Side-chain changes in a nanobody against ribulose-phosphate 3-epimerase

The target was a bacterial ribulose-phosphate 3-epimerase: MSREADRLILSPSTLAADFGNLAAEVRRLEEAGADWIHFDVMDGHFVEAITYGPMVLEAVRPVTSLPFDAHLMVDNPQRHIMAFAKAGAQWITVHLEVAADAAALARQIHEAGCKAGISLNPDTPVRWLEPILPAFDLALVMSVFAGRGGQRFIPASLGRVREVRAMLERAGHDALIAVDGGIDGAIARELWRAGARVIVAGSFVFGHPGGPAAALAELRAAADEPQE

The starting nanobody, numbered sequentially rather than by an antibody scheme, was: QVQLVESGGGLVQAGGSLRLSCAASRRISSLLAMAWFRQAPGKEREFVAKIYVKVGLATYGDSVKGRFTISRDKGKNTVYLQMDSLKPEDTAVYYCAARRRYSPTDSEDRYDYWGQGTQVTVSS

Here is the predicted structure of the unmutated complex.
């Protein structure tokens, strides 16, 4: 029987939430069955948008015991790791495209008491992950381009997930494969079969006709019958 | 403001090699990516190669993959394009470009800074 260790982890993105009521939104996501809360941090330099800093995480930290999953779309991640850790993040993900010394970044995240993630955009070759992947606890395969929500899932992302899974197997390294962008229930099932275990979803959750709980149940059902 | 100056163009026979250079007026580590584009007579400007300058990751246009290599030297604030196995259809003005921000496309309107270009002519 597949146990809790082989199930989807659902990390809804607060990017799609009502920022004027973020504490209530976070509470609602926990009540709806979320496993993590995903925070898309954008600095206006790596990407055009500016979203929010560690002060926002700190403000909502008290409303839930769920892990905070901070996705740093920033051009100097080494400058921000400690502040997000102190604000209550459990997972901190940085982008490969700006990670001049990825091993040092992973060590910094671990020394701050957090799990370390590495992300890449859809047009960044997956093979660049292989030499650095053993330093990380999670690989985030972006299935849309970083910098805005509401984009459609890029189908090539399925093959990219399989490539990352193969890299982990060759290295004998345990890490989670996460996917972010344009995911619905049918896509989540394909991602599960390909080896993804963390699903980041924003507009599907907040825009779902049946509400967040129905959205998360639909995503979780993707893992009902393992195949690979 | 970043100024980019290309050099290394010239005339070469088919099958030969050339190395282009692009010197930047600022440290290239202050940029996200630098790229080469080319424009043949009567054609639109075409993406050739890109390098994420902090990490050295490179991507290539399909027509040059396997023949061209982009690299950088952060100490000299310079990006290079090594062009091997040159063909007459590689004849073009080659432009260096740079940008500070991630973009989902490599169309020319997504690059903030441009050089003046250097001519590469490949004879049969």
């Amino acid at each position: 029987m597949s146990r809790e260790a082989d199930r989807l982890i659902l990390s809804p993105s607060t990017l799609a939430a009502d920022f004027g009521n973020l504490a209530a939104e976070v509470r609602r996501l926990e009540e709806a069955g979320a496993d993590w809360i995903h925070f898309d941090v954008m600095d206006g330099h790596f990407v055009e948008a500016i979203t929010y800093g560690p002060m926002v995480l700190e403000a909502v930290r008290p409303v839930t015991s769920l892990p905070f999953d901070a996705h740093l779309m920033v051009d100097n991640p080494q400058r921000h790791i400690m502040a997000f850790a102190k604000a209550g993040a459990q997972w901190i993900t940085v982008h490969l495209e700006v990670a001049a010394d990825a091993a040092a970044l992973a060590r910094q995240i671990h020394e701050a008491g957090c799990k370390a993630g590495i992300s890449l955009n859809p047009d960044t070759p997956v093979r660049w992950l292989e030499p650095i992947l053993p330093a990380f606890d999670l690989a985030l395969v972006m299935s849309v381009f970083a910098g805005r929500g509401g984009q459609r899932f890029i189908p090539a992302s399925l093959g990219r997930v399989r490539e990352v899974r193969a890299m982990l197997e060759r290295a004998g390294h345990d890490a989670l494969i996460a996917v972010d962008g344009g995911i619905d229930g049918a896509i989540a099932r394909e991602l599960w079969r390909a080896g993804a275990r963390v699903i980041v979803a924003g507009s599907f959750v907040f825009g779902h006709p049946g509400g967040p709980a129905a959205a998360l149940a639909e995503l979780r059902a993707a893992a009902d019958e393992p195949q690979e | 403001q970043v100024q980019l100056v290309e050099s290394g163009g010239g005339l070469v026979q088919a099958g030969g090699s050339l190395r282009l250079s692009c010197a930047a007026s600022r440290r290239i580590s202050s940029l996200l990516a630098m790229a080469w584009f080319r424009q043949a007579p009567g054609k639109e400007r075409e993406f050739v190669a890109k390098i994420y300058v902090k990490v050295g990751l490179a991507t290539y246009g399909d027509s040059v993959k396997g023949r061209f290599t982009i690299s950088r030297d952060k100490g000299k604030n310079t990006v290079y394009l090594q062009m091997d196995s040159l063909k007459p259809e590689d004849t073009a003005v080659y432009y260096c470009a740079a940008r500070r921000r991630y973009s989902p496309t490599d169309s020319e309107d997504r690059y903030d800074y441009w050089g003046q270009g250097t001519q590469v002519t490949v004879s049969s």

All complexes were modelled, and the binding outcomes are predictions drawn from them, not measurements.

The first variant, R101E/S103T, altered CDR3. Arg101 had hydrogen-bonded to the backbone of target Gly44 and rested against Glu48, while binder Ser103 only grazed target Asp123. With these changes, the binder was predicted to bind less tightly, and the starting design remained the template. No reliable pose emerged. A glutamate beside target Glu48 may have been repelled, although its effect could not be separated from that of the threonine.

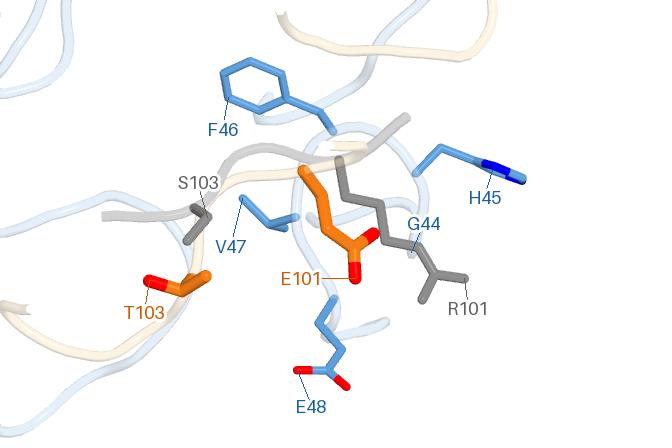
R101E/S103T near target Gly44 to Glu48, with old side chains in gray, new ones in orange and target residues in blue. In every panel, a dashed line is a polar contact in that particular model; the text goes by what most predictions agree on, which may be fewer bonds.

L57V shortened a CDR2 side chain that lay against target Leu96 and Trp128. Under this variant, the modelled interaction was essentially unaffected, and the template was kept. Valine still reached Trp128 but no longer Leu96, which suggests that the Leu96 contact was dispensable.

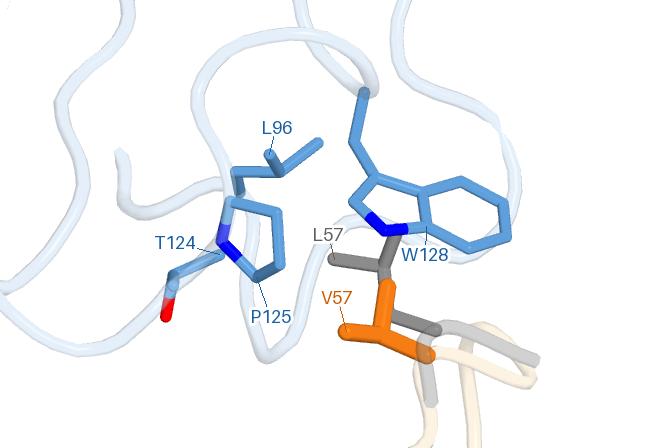
L57V beside target Leu96, Thr124, Pro125 and Trp128.

Y52H/V55L/Y102A spanned two loops. In CDR2, Tyr52 had touched target Glu97, and Val55 had covered target Glu97, Val98 and Ala99. In CDR3, Tyr102 had shared a backbone hydrogen bond with target Phe46, nestled against Phe46, Asn121 and Phe145, and hydrogen-bonded to Asp123. In the presence of these changes, predicted binding was diminished, and the variant was set aside. The binder could not be placed with confidence. Alanine probably left much of the space at position 102 empty, but either CDR2 change could also have contributed.

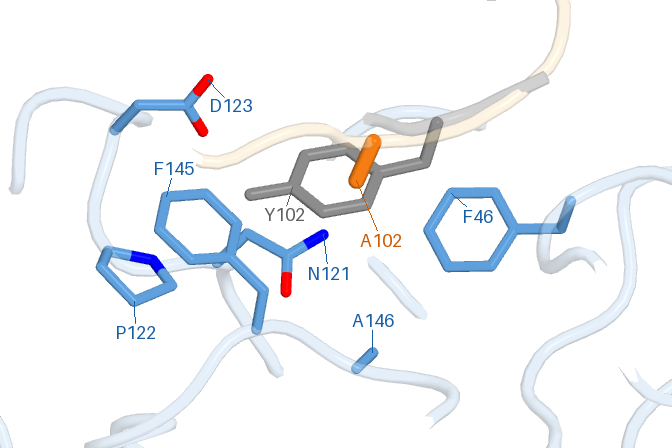
Y102A among target Phe46, Asn121, Asp123 and Phe145.

L32I altered a CDR1 residue that leaned on target Phe46. The change weakened predicted affinity, so leucine stayed. There was no dependable pose to explain the loss. Because the two residues are isomers, the likely issue was shape: isoleucine branches closer to the backbone and may have fitted less well against the aromatic ring.

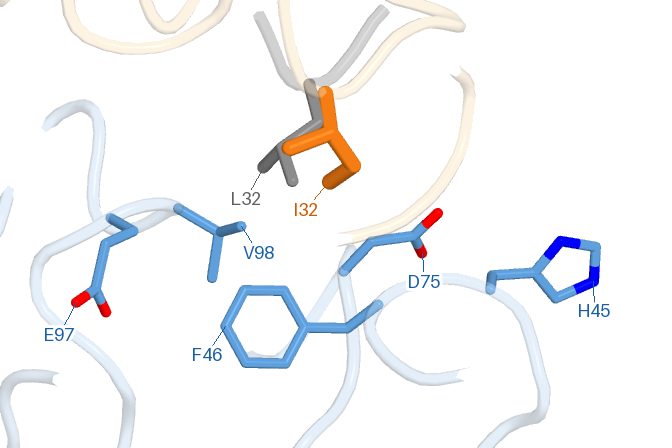
L32I near target His45, Phe46 and Glu97.

L57I/R100Q replaced the leucine lying against target Leu96 and Trp128, along with a CDR3 arginine that merely brushed target His45. With this pair, the binder was predicted to bind more tightly, and the variant became the template. Ile57 kept both contacts and added target Thr124, while Gln100 remained marginal. Fuller coverage of this largely nonpolar patch is a plausible explanation, though removing the arginine's charge may also have mattered.

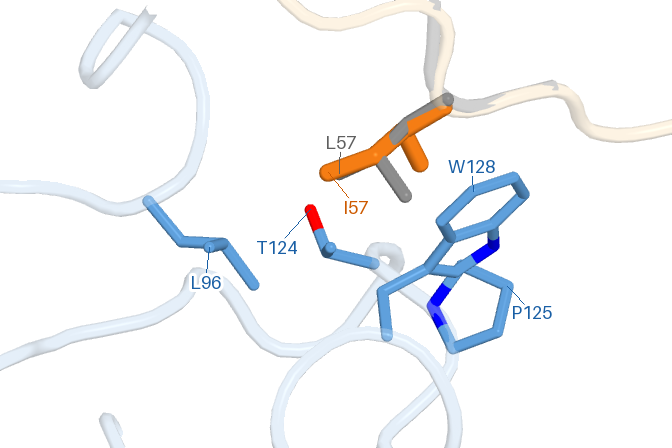
L57I beside target Leu96, Thr124, Pro125 and Trp128.

Y102F removed the hydroxyl from the tyrosine that sat among target Phe46, Asn121, Asp123 and Phe145 and hydrogen-bonded to Asp123. Under this variant, the computed interaction was disfavoured, and tyrosine was retained. The pose was uncertain, but the result suggests that an aromatic ring here depended on its hydroxyl to sit favourably beside the carboxylate.

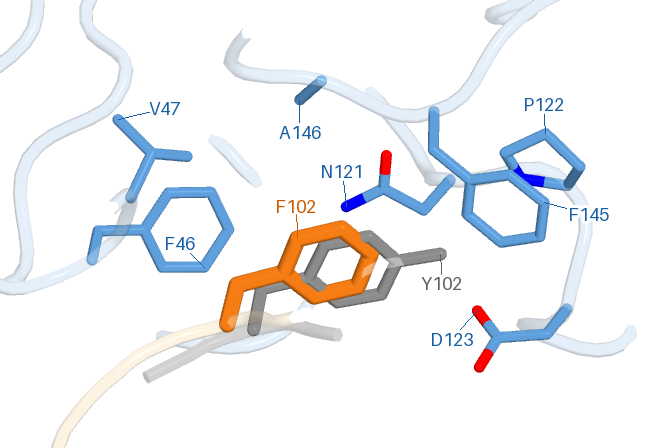
Y102F among target Phe46, Asn121, Asp123 and Phe145.

L32R/G56L/P104E changed a residue in each binding loop. Leu32 had contacted target Phe46, Gly56 had scarcely reached target Trp128, and Pro104 had lain against target Phe145. In their presence, predicted binding was greatly diminished, and none was adopted. No trustworthy pose was obtained. Placing charges against two phenylalanines probably spoiled nonpolar packing, and replacing glycine may have strained CDR2, but the individual costs were unresolved.

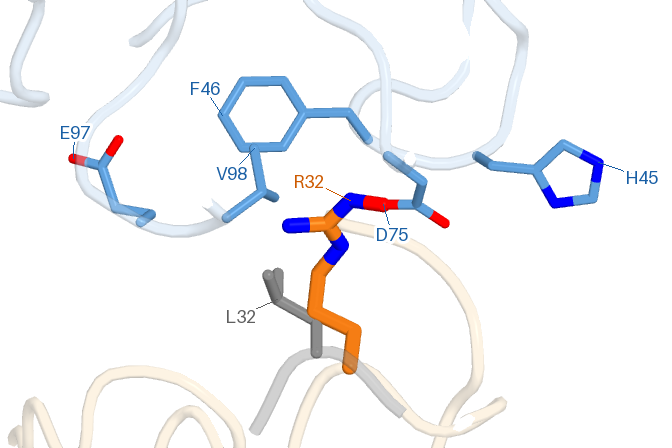
L32R near target Phe46, Asp75 and Glu97.

Y52F/I57E altered the tyrosine resting on target Glu97 and the isoleucine covering target Leu96, Thr124 and Trp128. The pair weakened computed affinity, leaving the template unchanged. The binder's position was poorly defined. A carboxylate is costly to pull out of water and would suit a leucine and tryptophan surface badly, although loss of the Tyr52 hydroxyl could have shared responsibility.

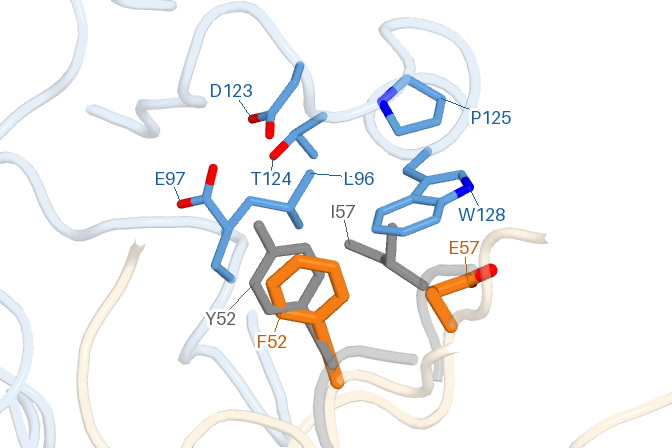
Y52F/I57E with target Leu96, Glu97, Asp123, Thr124 and Trp128.

R101H/S103D returned to CDR3. In this template, Arg101 hydrogen-bonded to the backbone of target Gly44 and formed a salt bridge with Glu48, while binder Ser103 lay at the edge of target Asp123. With these changes, the binder was predicted to bind about as tightly, and the template was kept. His101 preserved the Gly44 bond and touched target His45 and Glu48. Asp103 formed a salt bridge with target Arg148, but binder Arg110 now lay near that same positive residue. The electrostatic gains and losses may have cancelled.

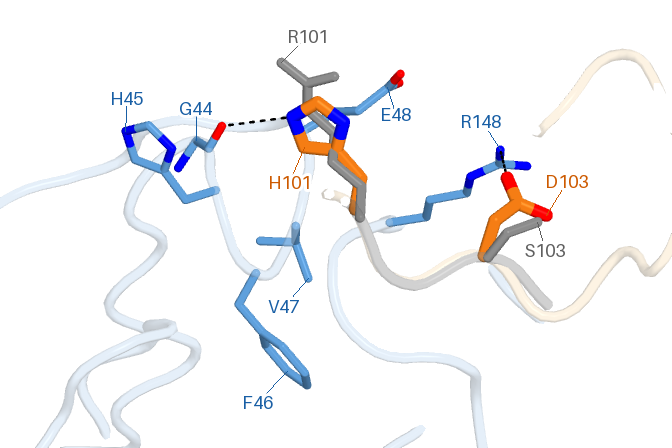
R101H/S103D with target Gly44, His45, Glu48 and Arg148.

V55P replaced the CDR2 valine that lay across target Glu97, Val98 and Ala99. Under this variant, the modelled interaction was strongly favoured, and proline entered the template. Pro55 touched target Glu97 and Ala99, while its neighbour Lys54 gained contacts with target Val98 and Ala100. Proline restricts backbone rotation, so it may have held the loop in a shape that brought the lysine against the target.

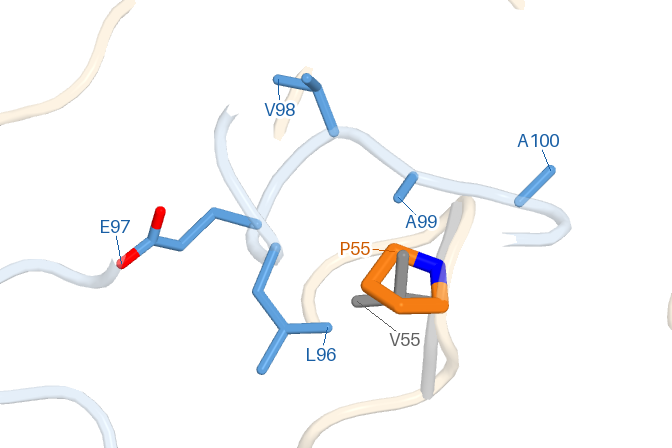
V55P along target Leu96 to Ala100.

K54L/P55F changed both of those residues. Besides touching target Val98 and Ala100, Lys54 had hydrogen-bonded to target Asn76 and the backbone of Asp75. Pro55 had met target Glu97 and Ala99. In the presence of this pair, predicted binding fell sharply, and the variant was dropped. Modelling gave no convincing pose. Leucine's side chain cannot donate hydrogen bonds, and phenylalanine adds bulk without proline's constraint, so both anchoring and loop shape may have suffered.

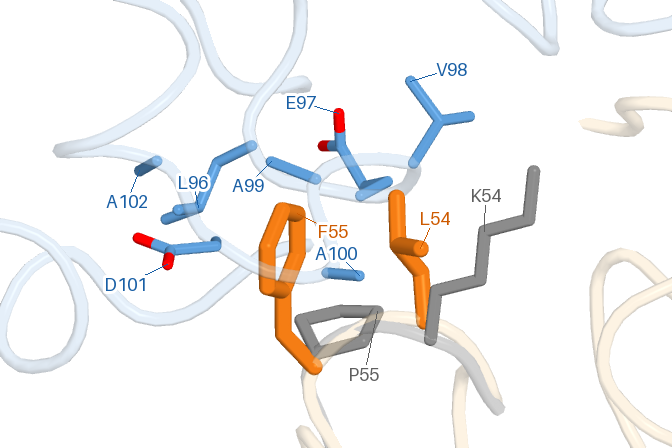
K54L/P55F laid onto the template's pose, beside target Leu96 to Ala102.

P104V exchanged the CDR3 proline resting on target Phe145 for a nonpolar residue of similar size. The change greatly weakened predicted affinity, and proline was retained. Valine still touched Phe145, so the contacts did not explain the loss. Proline's ring may have been needed to shape the loop.

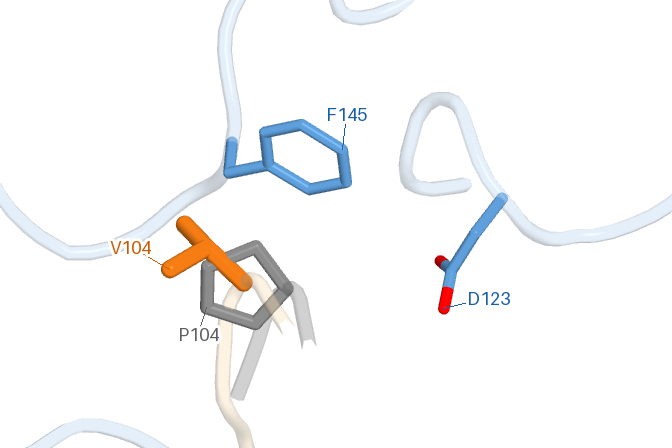
P104V near target Asp123 and Phe145.

L31F/T59M/Y102L involved all three loops. Leu31 had made no consistent target contact, and Thr59 had touched target Pro125. Tyr102 had occupied the site lined by target Phe46, Asn121 and Phe145, with its hydrogen bond to Asp123. With these changes, the binder was predicted to bind more tightly, and the variant became the template.

Phe31 also lacked a steady contact, while Met59 reached target Asp123 as well as Pro125. Leu102 kept the backbone bond to target Phe46 and fitted against Val47, Asn121, Phe145 and Ala146. Binder Tyr52 now hydrogen-bonded to target Asp123, although binder Asp106 lay near that like charge. Leucine's different shape, together with a replacement partner for Asp123, may explain why the hydroxyl could be spared here but not in Y102F. No single change could be credited.

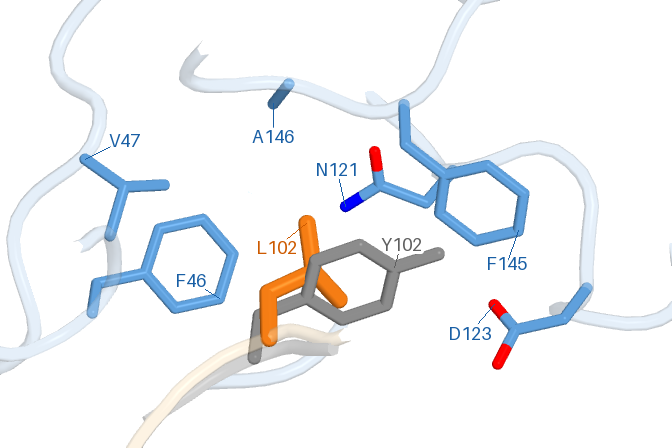
Y102L among target Phe46, Val47, Asn121, Asp123, Phe145 and Ala146.

Y52F/R101Q/P104L replaced the tyrosine now bonded to target Asp123, the arginine at target Gly44 and Glu48, and the proline on target Phe145. Under this variant, the computed interaction was strongly disfavoured, and the template stood. Phe52 kept target Glu97 but lost Asp123. Gln101 preserved the bond to target Gly44 and touched His45 and Glu48. Leu104 met target Phe145, but binder Leu102 no longer did. The missing hydrogen bond and the loss of proline were both plausible causes, the latter consistent with P104V.

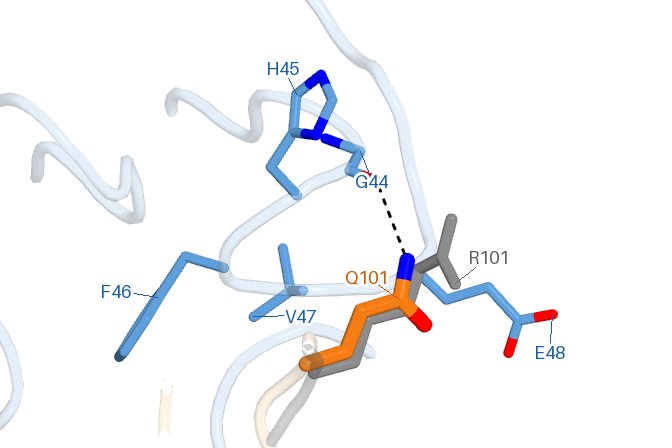
R101Q near target Gly44, His45 and Glu48.

The best design overall carried L31F/V55P/L57I/T59M/R100Q/Y102L. Its interface was modelled with confidence, and its predicted binding was far better than that of the starting nanobody.

Its sequence was: QVQLVESGGGLVQAGGSLRLSCAASRRISSFLAMAWFRQAPGKEREFVAKIYVKPGIAMYGDSVKGRFTISRDKGKNTVYLQMDSLKPEDTAVYYCAARQRLSPTDSEDRYDYWGQGTQVTVSS

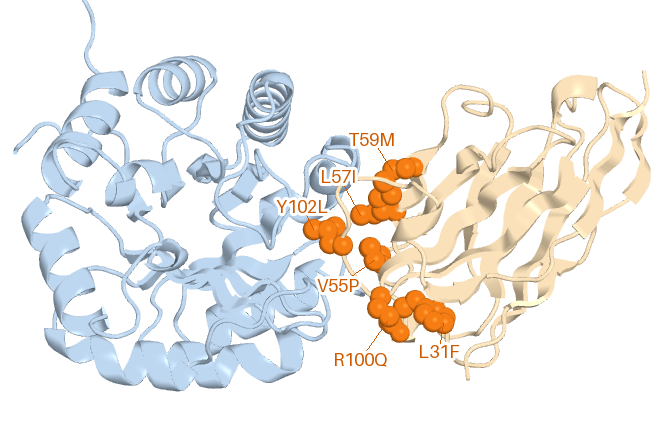
The final complex, with the target in pale blue, the binder in pale orange and side chains that differ from the start as orange spheres.

Against this target, the predictions favoured well-fitted nonpolar side chains on the binder: leucine at 32 against target Phe46, an aliphatic residue such as isoleucine at 57 against target Trp128, and prolines at 55 and 104, each supported by a single-change variant. Position 102 paired its backbone with target Phe46 and accommodated tyrosine or leucine, the latter tested only alongside Phe31 and Met59.

The favoured polar contacts ran from binder Lys54 to target Asp75 and Asn76, from binder Lys50 and Tyr52 to target Asp123, and from a hydrogen-bond donor at 101 to the backbone of target Gly44. The predictions argued directly against isoleucine at 32, phenylalanine at 102 and valine at 104. Less certainly, because the changes came in groups, they argued against charges at 32, 57 or 104, glutamate at 101, alanine at 102, and removal of the hydrogen-bonding groups at 52 and 54.